How can a binder cover exposed hydrocarbon while also accommodating the charges right beside it? This site on the bacterial phosphohistidine phosphatase SixA poses that problem: its helices present leucines alongside a glutamate and an arginine, and nearby loops add prolines and alanines. The binder is a nanobody. All structures here are computed models, and all binding outcomes are predictions drawn from them, not measurements.

Target sequence: MTRRLYLLRHAKSSRDDPQLDDHERPLAPRGRKAARATARWIEEHGVRPDLVLCSSAARARATLDRVLPALGGPRVRVEPGLYHASANDLLERVRALPDEAAAVMLIGHNPGLQELARLLAPPGPATFPTGALATLETGVACWSALAAGGATLTALVLPRALRPD

Starting nanobody: QVQLQESGGGLVQAGGSLRLSCAASGSISRLSFAGWYRQAPGKQREFVAISFTEDEFPAGSVKGRFTISRDNAKNTVYLQMNSLEPEDTAVYYCNVGVNGKDYWGQGTQVTVSA

In silico complex, binder last:
């Protein structure tokens, strides 16, 4: 049995309004374009999670909105605990996933997402810019058995490699 | 601009202990992560342990025997290896992150005799 963990770093955000709280920063125009290109890649390569967990940050939710039509109807949860979660916070959350969800996507932030990928599938991705999507595969029988080094990085999608323009 | 020096390897009998050190020098404000890998002859490089700013994570195969730690003031990472077994024989490499770049040491030999 192969379990899959998809790690999606939110698309590029805007700093045009410096008075907005970080949590409320929206996507930049380039981020919106990159998210659409990622959605096309998701559809073409059959990325079909059973469950999506998304950070409560506006930029993460906006990224979710743009990829969700391509994901094939997953259950979706917006979780404040993913906002700037550490690698350990993310690992503990992943170990608590329902076992019937064999494929799960996390939409969140760095450094936590890149560190989680390094932790689970070392040495991990050397770069994990906004909009990047990593696919990790593991053979654990249940999510609570997932540990450091317990996965393989099988795909890394960088938004510049997908430029639609 | 960053150089890594591993040390502390050598020959040890099964059941013994070694402490590896990896000192980073050059233009360094801090290490964003630090880790250890190993490679036995004819085998693929294997993850051993990694440390982030707040947390340390050993590989399952060495959990309870190996401990990674850091001295951030010296930009140095350590691997304490206890209860060594012949299967731990390998070249051990440190890997660190500085300013968004990965750096690898040249390796230090650990040999565990039966």

Numbering is sequential along each chain, with no antibody scheme. Each variant is made from the template, the best design so far, which is initially the starting nanobody.

Binder Ser32, in CDR1, only grazes target Glu115. What is the expected affinity change for the S32D variant?

Prediction: None to speak of. Aspartate also just brushes Glu115, probably too lightly for the like charges to matter. The template keeps serine.

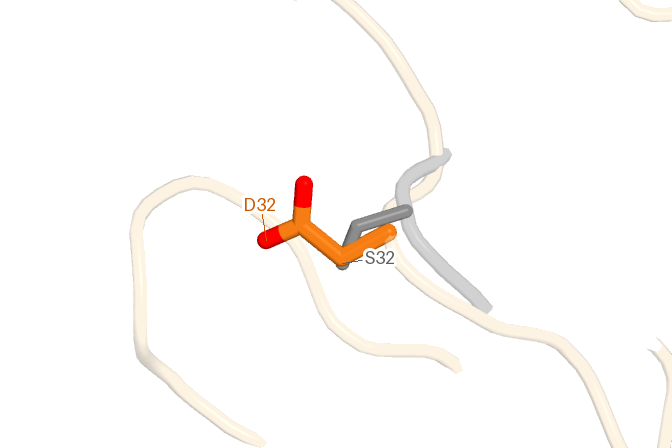
S32D, with the old side chain gray and the new one orange; target residues, blue in close-ups, are too distant to appear here. Only one of the repeated predictions is pictured each time, with dashes for its possible hydrogen bonds; the text follows the consensus of the predictions, so the two can differ.

Binder Phe57, in CDR2, rests against target Asn88, Leu91 and Leu119. Which binds more tightly, the F57T variant or the template?

Prediction: The template, by far. The variant has no reliably modelled binding position. Threonine is probably too short and polar to cover the two leucines.

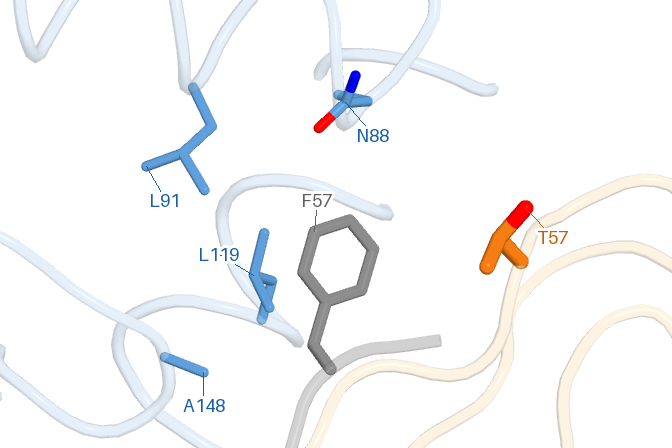
F57T laid onto the template's pose, with target Asn88, Leu91, Leu119 and Ala148.

F57G removes that same side chain altogether. Will the target be bound less tightly?

Prediction: Yes, much less tightly. No convincing complex emerges. Glycine offers the leucines no cover and may also loosen the loop.

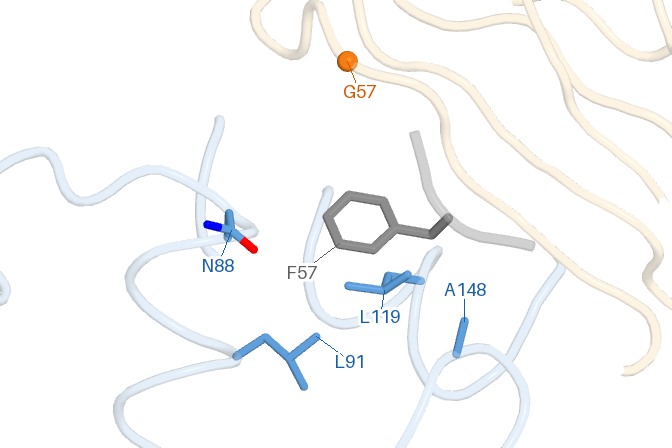
F57G laid onto the template's pose, with target Asn88, Leu91, Leu119 and Ala148.

Binder Phe52, also in CDR2, lies against target Ala87, Glu115, Arg118 and Leu119. Assume F52M is introduced. Is binding predicted to drop?

Prediction: Yes, steeply. The binder's placement becomes uncertain. Methionine is hydrophobic too, but its flexible chain may fill this space less well than the ring.

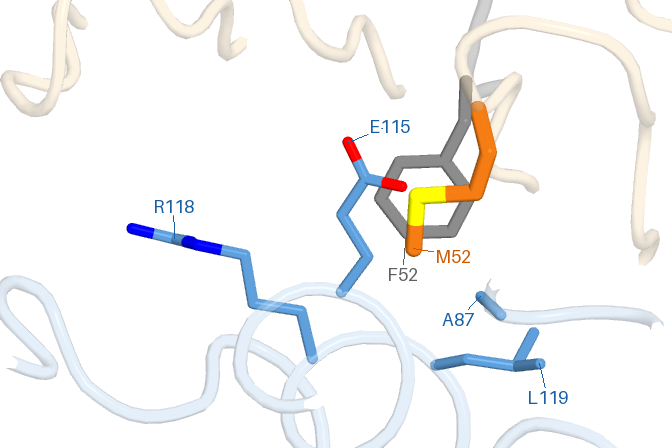
F52M with target Ala87, Glu115, Arg118 and Leu119.

Binder Pro58, in CDR2, makes glancing contact with target Ala148. What affinity change is expected for P58Y?

Prediction: An increase, and this variant becomes the template. The tyrosine itself makes no lasting target contact. However, binder Thr53 gains hydrogen bonds to target Glu115, including through backbone, and binder Glu54 meets target Ser86. Binder Phe57 leaves target Leu91, and binder Asp102 loses its salt bridge to target Arg118. Replacing the rigid proline may let CDR2 settle more favorably.

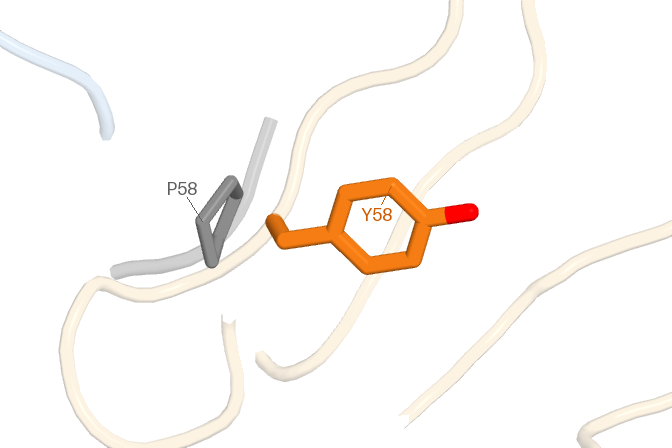
P58Y, with no target residue near enough to draw.

F52L puts a smaller, branched side chain where the binder's ring meets target Ala87, Glu115, Arg118 and Leu119. Which binds more tightly, variant or template?

Prediction: The template, by a wide margin. Of those partners, leucine keeps only Glu115. Binder Glu54 also parts from target Ser86, and binder Asp55 loses a hydrogen bond to the backbone of target Asn88. In this template, the ring seems to help seat its neighbors.

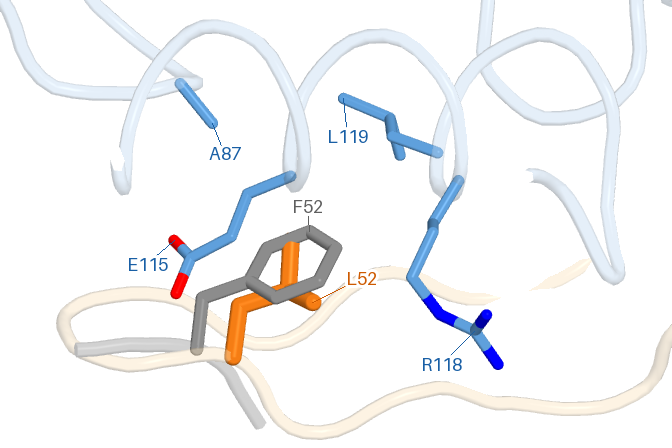
F52L with target Ala87, Glu115, Arg118 and Leu119.

Binder Phe57 now contacts target Ala87, Asn88 and Leu119, while Gly100, in CDR3, skims target Ala126 and Thr127. Will the target be bound less tightly after F57Y/G100F?

Prediction: Yes, far less tightly. The model finds no dependable arrangement. A hydroxyl near the hydrophobic patch or bulk in CDR3 could be responsible, but the pair does not separate them.

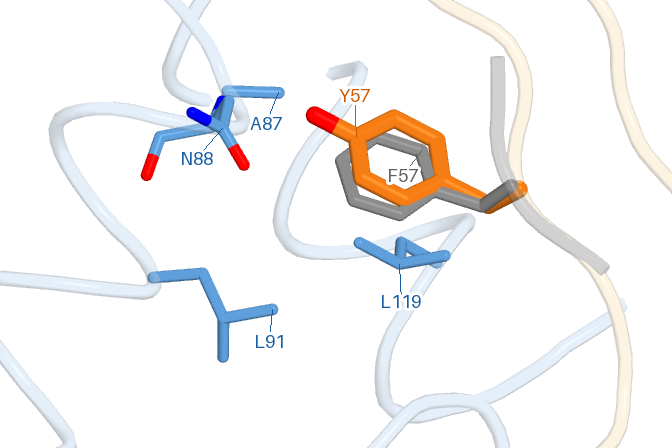
F57Y with target Ala87, Asn88, Leu91 and Leu119.

In CDR2, Ile50 lightly touches target Leu119, and Thr53 hydrogen-bonds to target Glu115. Assume I50F/T53D is introduced. Is binding predicted to drop?

Prediction: Yes, sharply. The binder cannot be placed with confidence. Aspartate may repel the glutamate, phenylalanine may crowd the interface, or both.

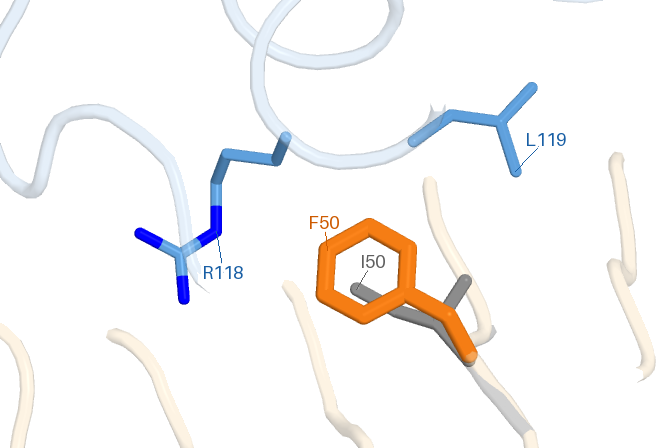
I50F laid onto the template's pose, with target Arg118 and Leu119.

Binder Gly97, in CDR3, has no consistent contact with the target. What is the expected affinity change for G97L?

Prediction: A large decrease. With no trustworthy complex, contacts cannot explain it. Leucine may simply need more room than this position allows.

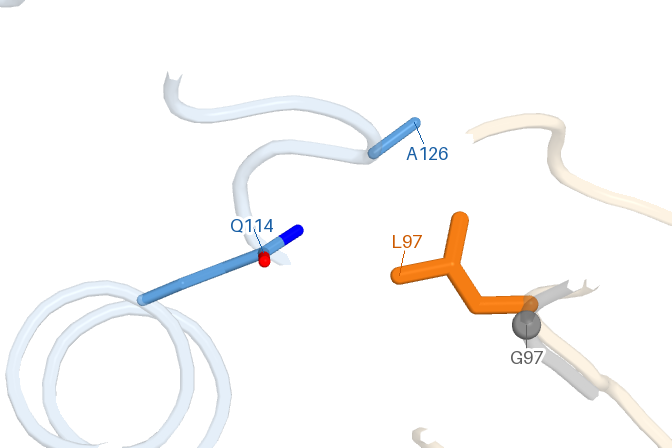
G97L laid onto the template's pose, with target Gln114 and Ala126.

Binder Ala34, in CDR1, has no regular target partner, whereas binder Phe57 sits against target Ala87, Asn88 and Leu119. Compare A34G/F57Y with the template: which binds more tightly?

Prediction: The template does, by far. The variant's binding position is unresolved. Both variants containing F57Y fare badly, which casts suspicion on the hydroxyl, although A34G could independently destabilize the binder.

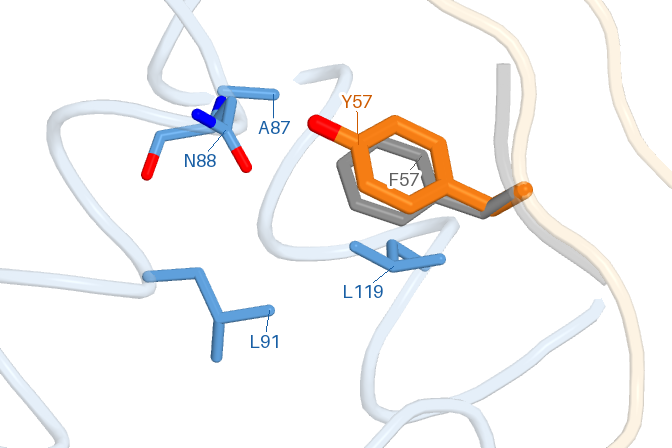
The F57Y edit beside target Ala87, Asn88, Leu91 and Leu119.

Binder Asp102, in CDR3, currently leans on target Ala126. Will the target be bound less tightly after D102L?

Prediction: Yes, much less tightly. No clear docking emerges. Even without a salt bridge in this template, the acid may complement nearby target Arg118 or support the shape of CDR3.

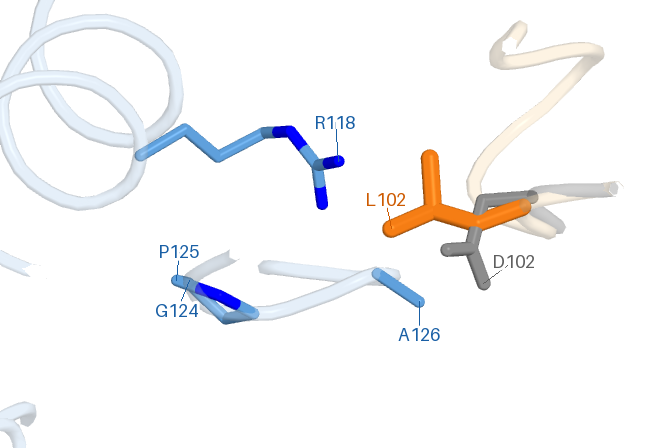
D102L laid onto the template's pose, with target Arg118, Gly124, Pro125 and Ala126.

E54N/D102Y removes two binder acids, one touching target Ser86 and the other target Ala126. Is binding predicted to drop?

Prediction: Yes, heavily. The modelled complex is again uncertain. This fits a preference for aspartate at binder position 102, though E54N may contribute.

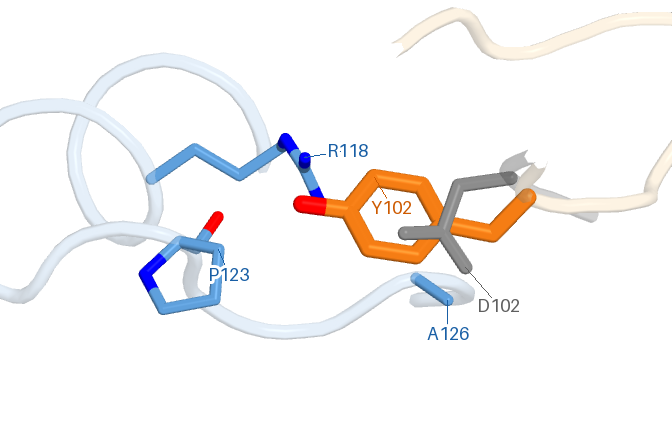
D102Y laid onto the template's pose, with target Arg118, Pro123 and Ala126.

Binder Phe33, in CDR1, lies against target Arg118. What affinity change is expected for F33W?

Prediction: An increase, so F33W joins P58Y in the template. Tryptophan keeps the arginine contact and also reaches target Ala126. Binder Asp102 leaves that alanine and regains its salt bridge with target Arg118. The broader, electron-rich ring plausibly makes a better surface for the arginine's flat, positive group.

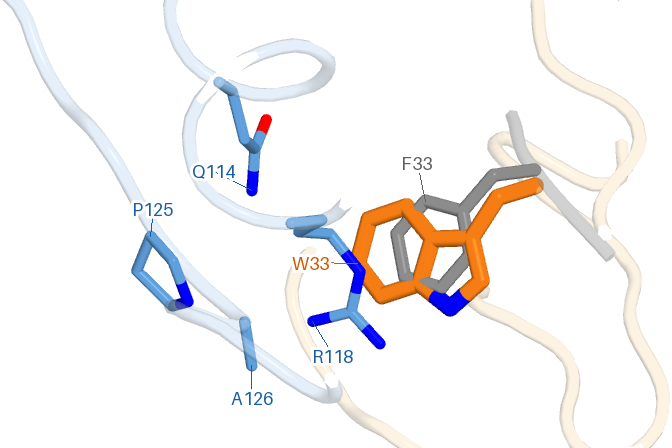
F33W with target Gln114, Arg118, Pro125 and Ala126.

Binder Gly97 still has no stable target contact, and G97L is now made alongside Trp33. Which binds more tightly, this variant or the template?

Prediction: The template, by a wide margin. Leucine reaches target Arg118 and Ala126, and binder Phe47, Ile50 and Phe52 pick up target Gly149, Pro122 and Ala87, respectively. But binder Trp33 loses Ala126, Phe52 loses Arg118, and Thr53 loses its backbone hydrogen bond to target Glu115. The leucine appears to displace interactions worth more than those it adds.

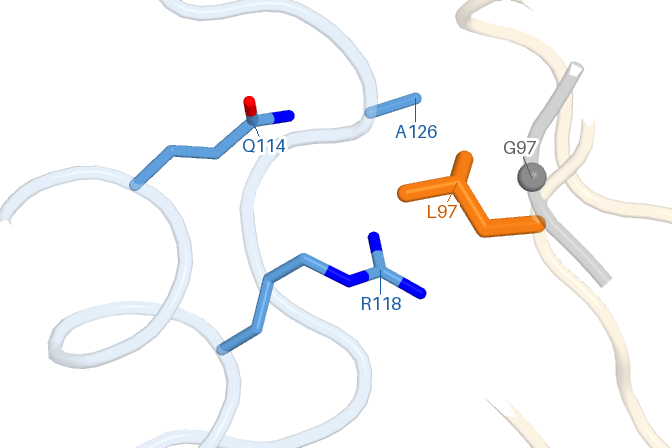
G97L with target Gln114, Arg118 and Ala126.

Binder Phe52 now touches target Glu115, Arg118 and Leu119, and binder Glu54 rests on target Ser86. Will the target be bound less tightly after F52L/E54K?

Prediction: No, more tightly, and both edits enter the template. Leucine holds Glu115 and Leu119, while lysine only grazes Ser86. Binder Asp55 loses a hydrogen bond to the backbone of target Ala87 but escapes the like charge of target Glu115. Binder Phe57 also leaves Ala87. Reduced repulsion may explain the gain. Since F52L alone fared badly earlier, leucine apparently depends on Lys54, Trp33 or both in the binder, and neither new edit can take sole credit.

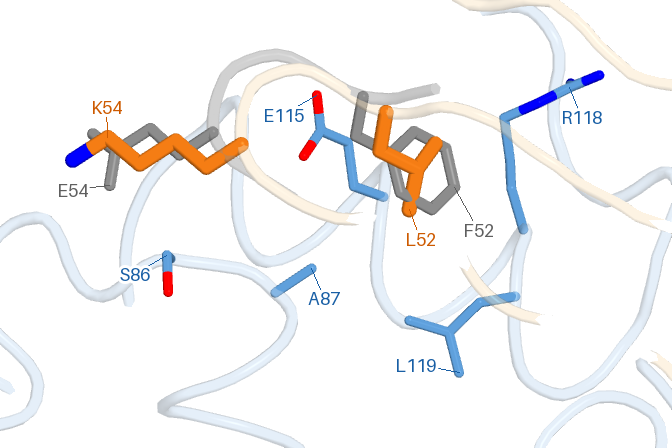
F52L/E54K with target Ser86, Ala87, Glu115, Arg118 and Leu119.

Binder Asp55, in CDR2, sits against target Asn88. Assume D55K is introduced. Is binding predicted to drop?

Prediction: Yes, greatly. The variant finds no well-defined position. A long lysine may fit poorly against the asparagine or repel binder Lys54, so more positive charge is no general remedy for this loop.

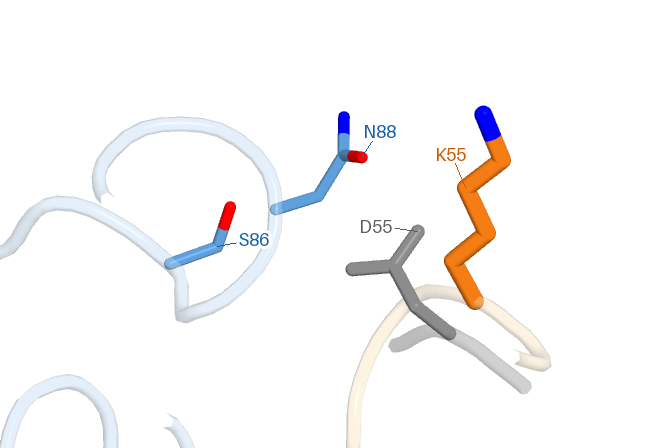
D55K with target Ser86 and Asn88.

The best design overall is F33W/F52L/E54K/P58Y. It is predicted to bind far better than the starting nanobody, and its interface is modelled with confidence.

Final sequence: QVQLQESGGGLVQAGGSLRLSCAASGSISRLSWAGWYRQAPGKQREFVAISLTKDEFYAGSVKGRFTISRDNAKNTVYLQMNSLEPEDTAVYYCNVGVNGKDYWGQGTQVTVSA

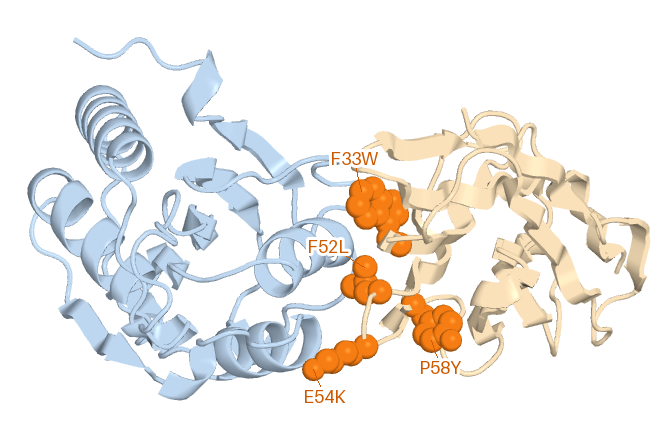
The whole final complex, with the target pale blue, the binder pale orange and side chains that differ from the start as orange spheres.

The predictions favor a binder that covers this target's hydrophobic patches and gives its charges suitable partners. Binder Phe57 covers target Leu91 and Leu119. Binder position 52 favors a hydrophobic side chain against target Glu115 and Leu119, either phenylalanine or, alongside binder Trp33 and Lys54, leucine. Target Arg118 is best served by the broad ring of binder Trp33 and the acid of Asp102. Binder Thr53 hydrogen-bonds to target Glu115, and the short binder Asp55 fits against target Asn88. The framework aromatics Tyr37, Phe47 and Trp104, never varied, cover target Pro122 and Pro123, while tyrosine at binder position 58 seems to help indirectly.

On the binder, the predictions argue against small residues at 57, methionine at 52, lysine at 55, and leucine at 97 or 102. Tyrosine at 57 or 102 and aspartate at 53 are also suspect, though each appears only in paired edits.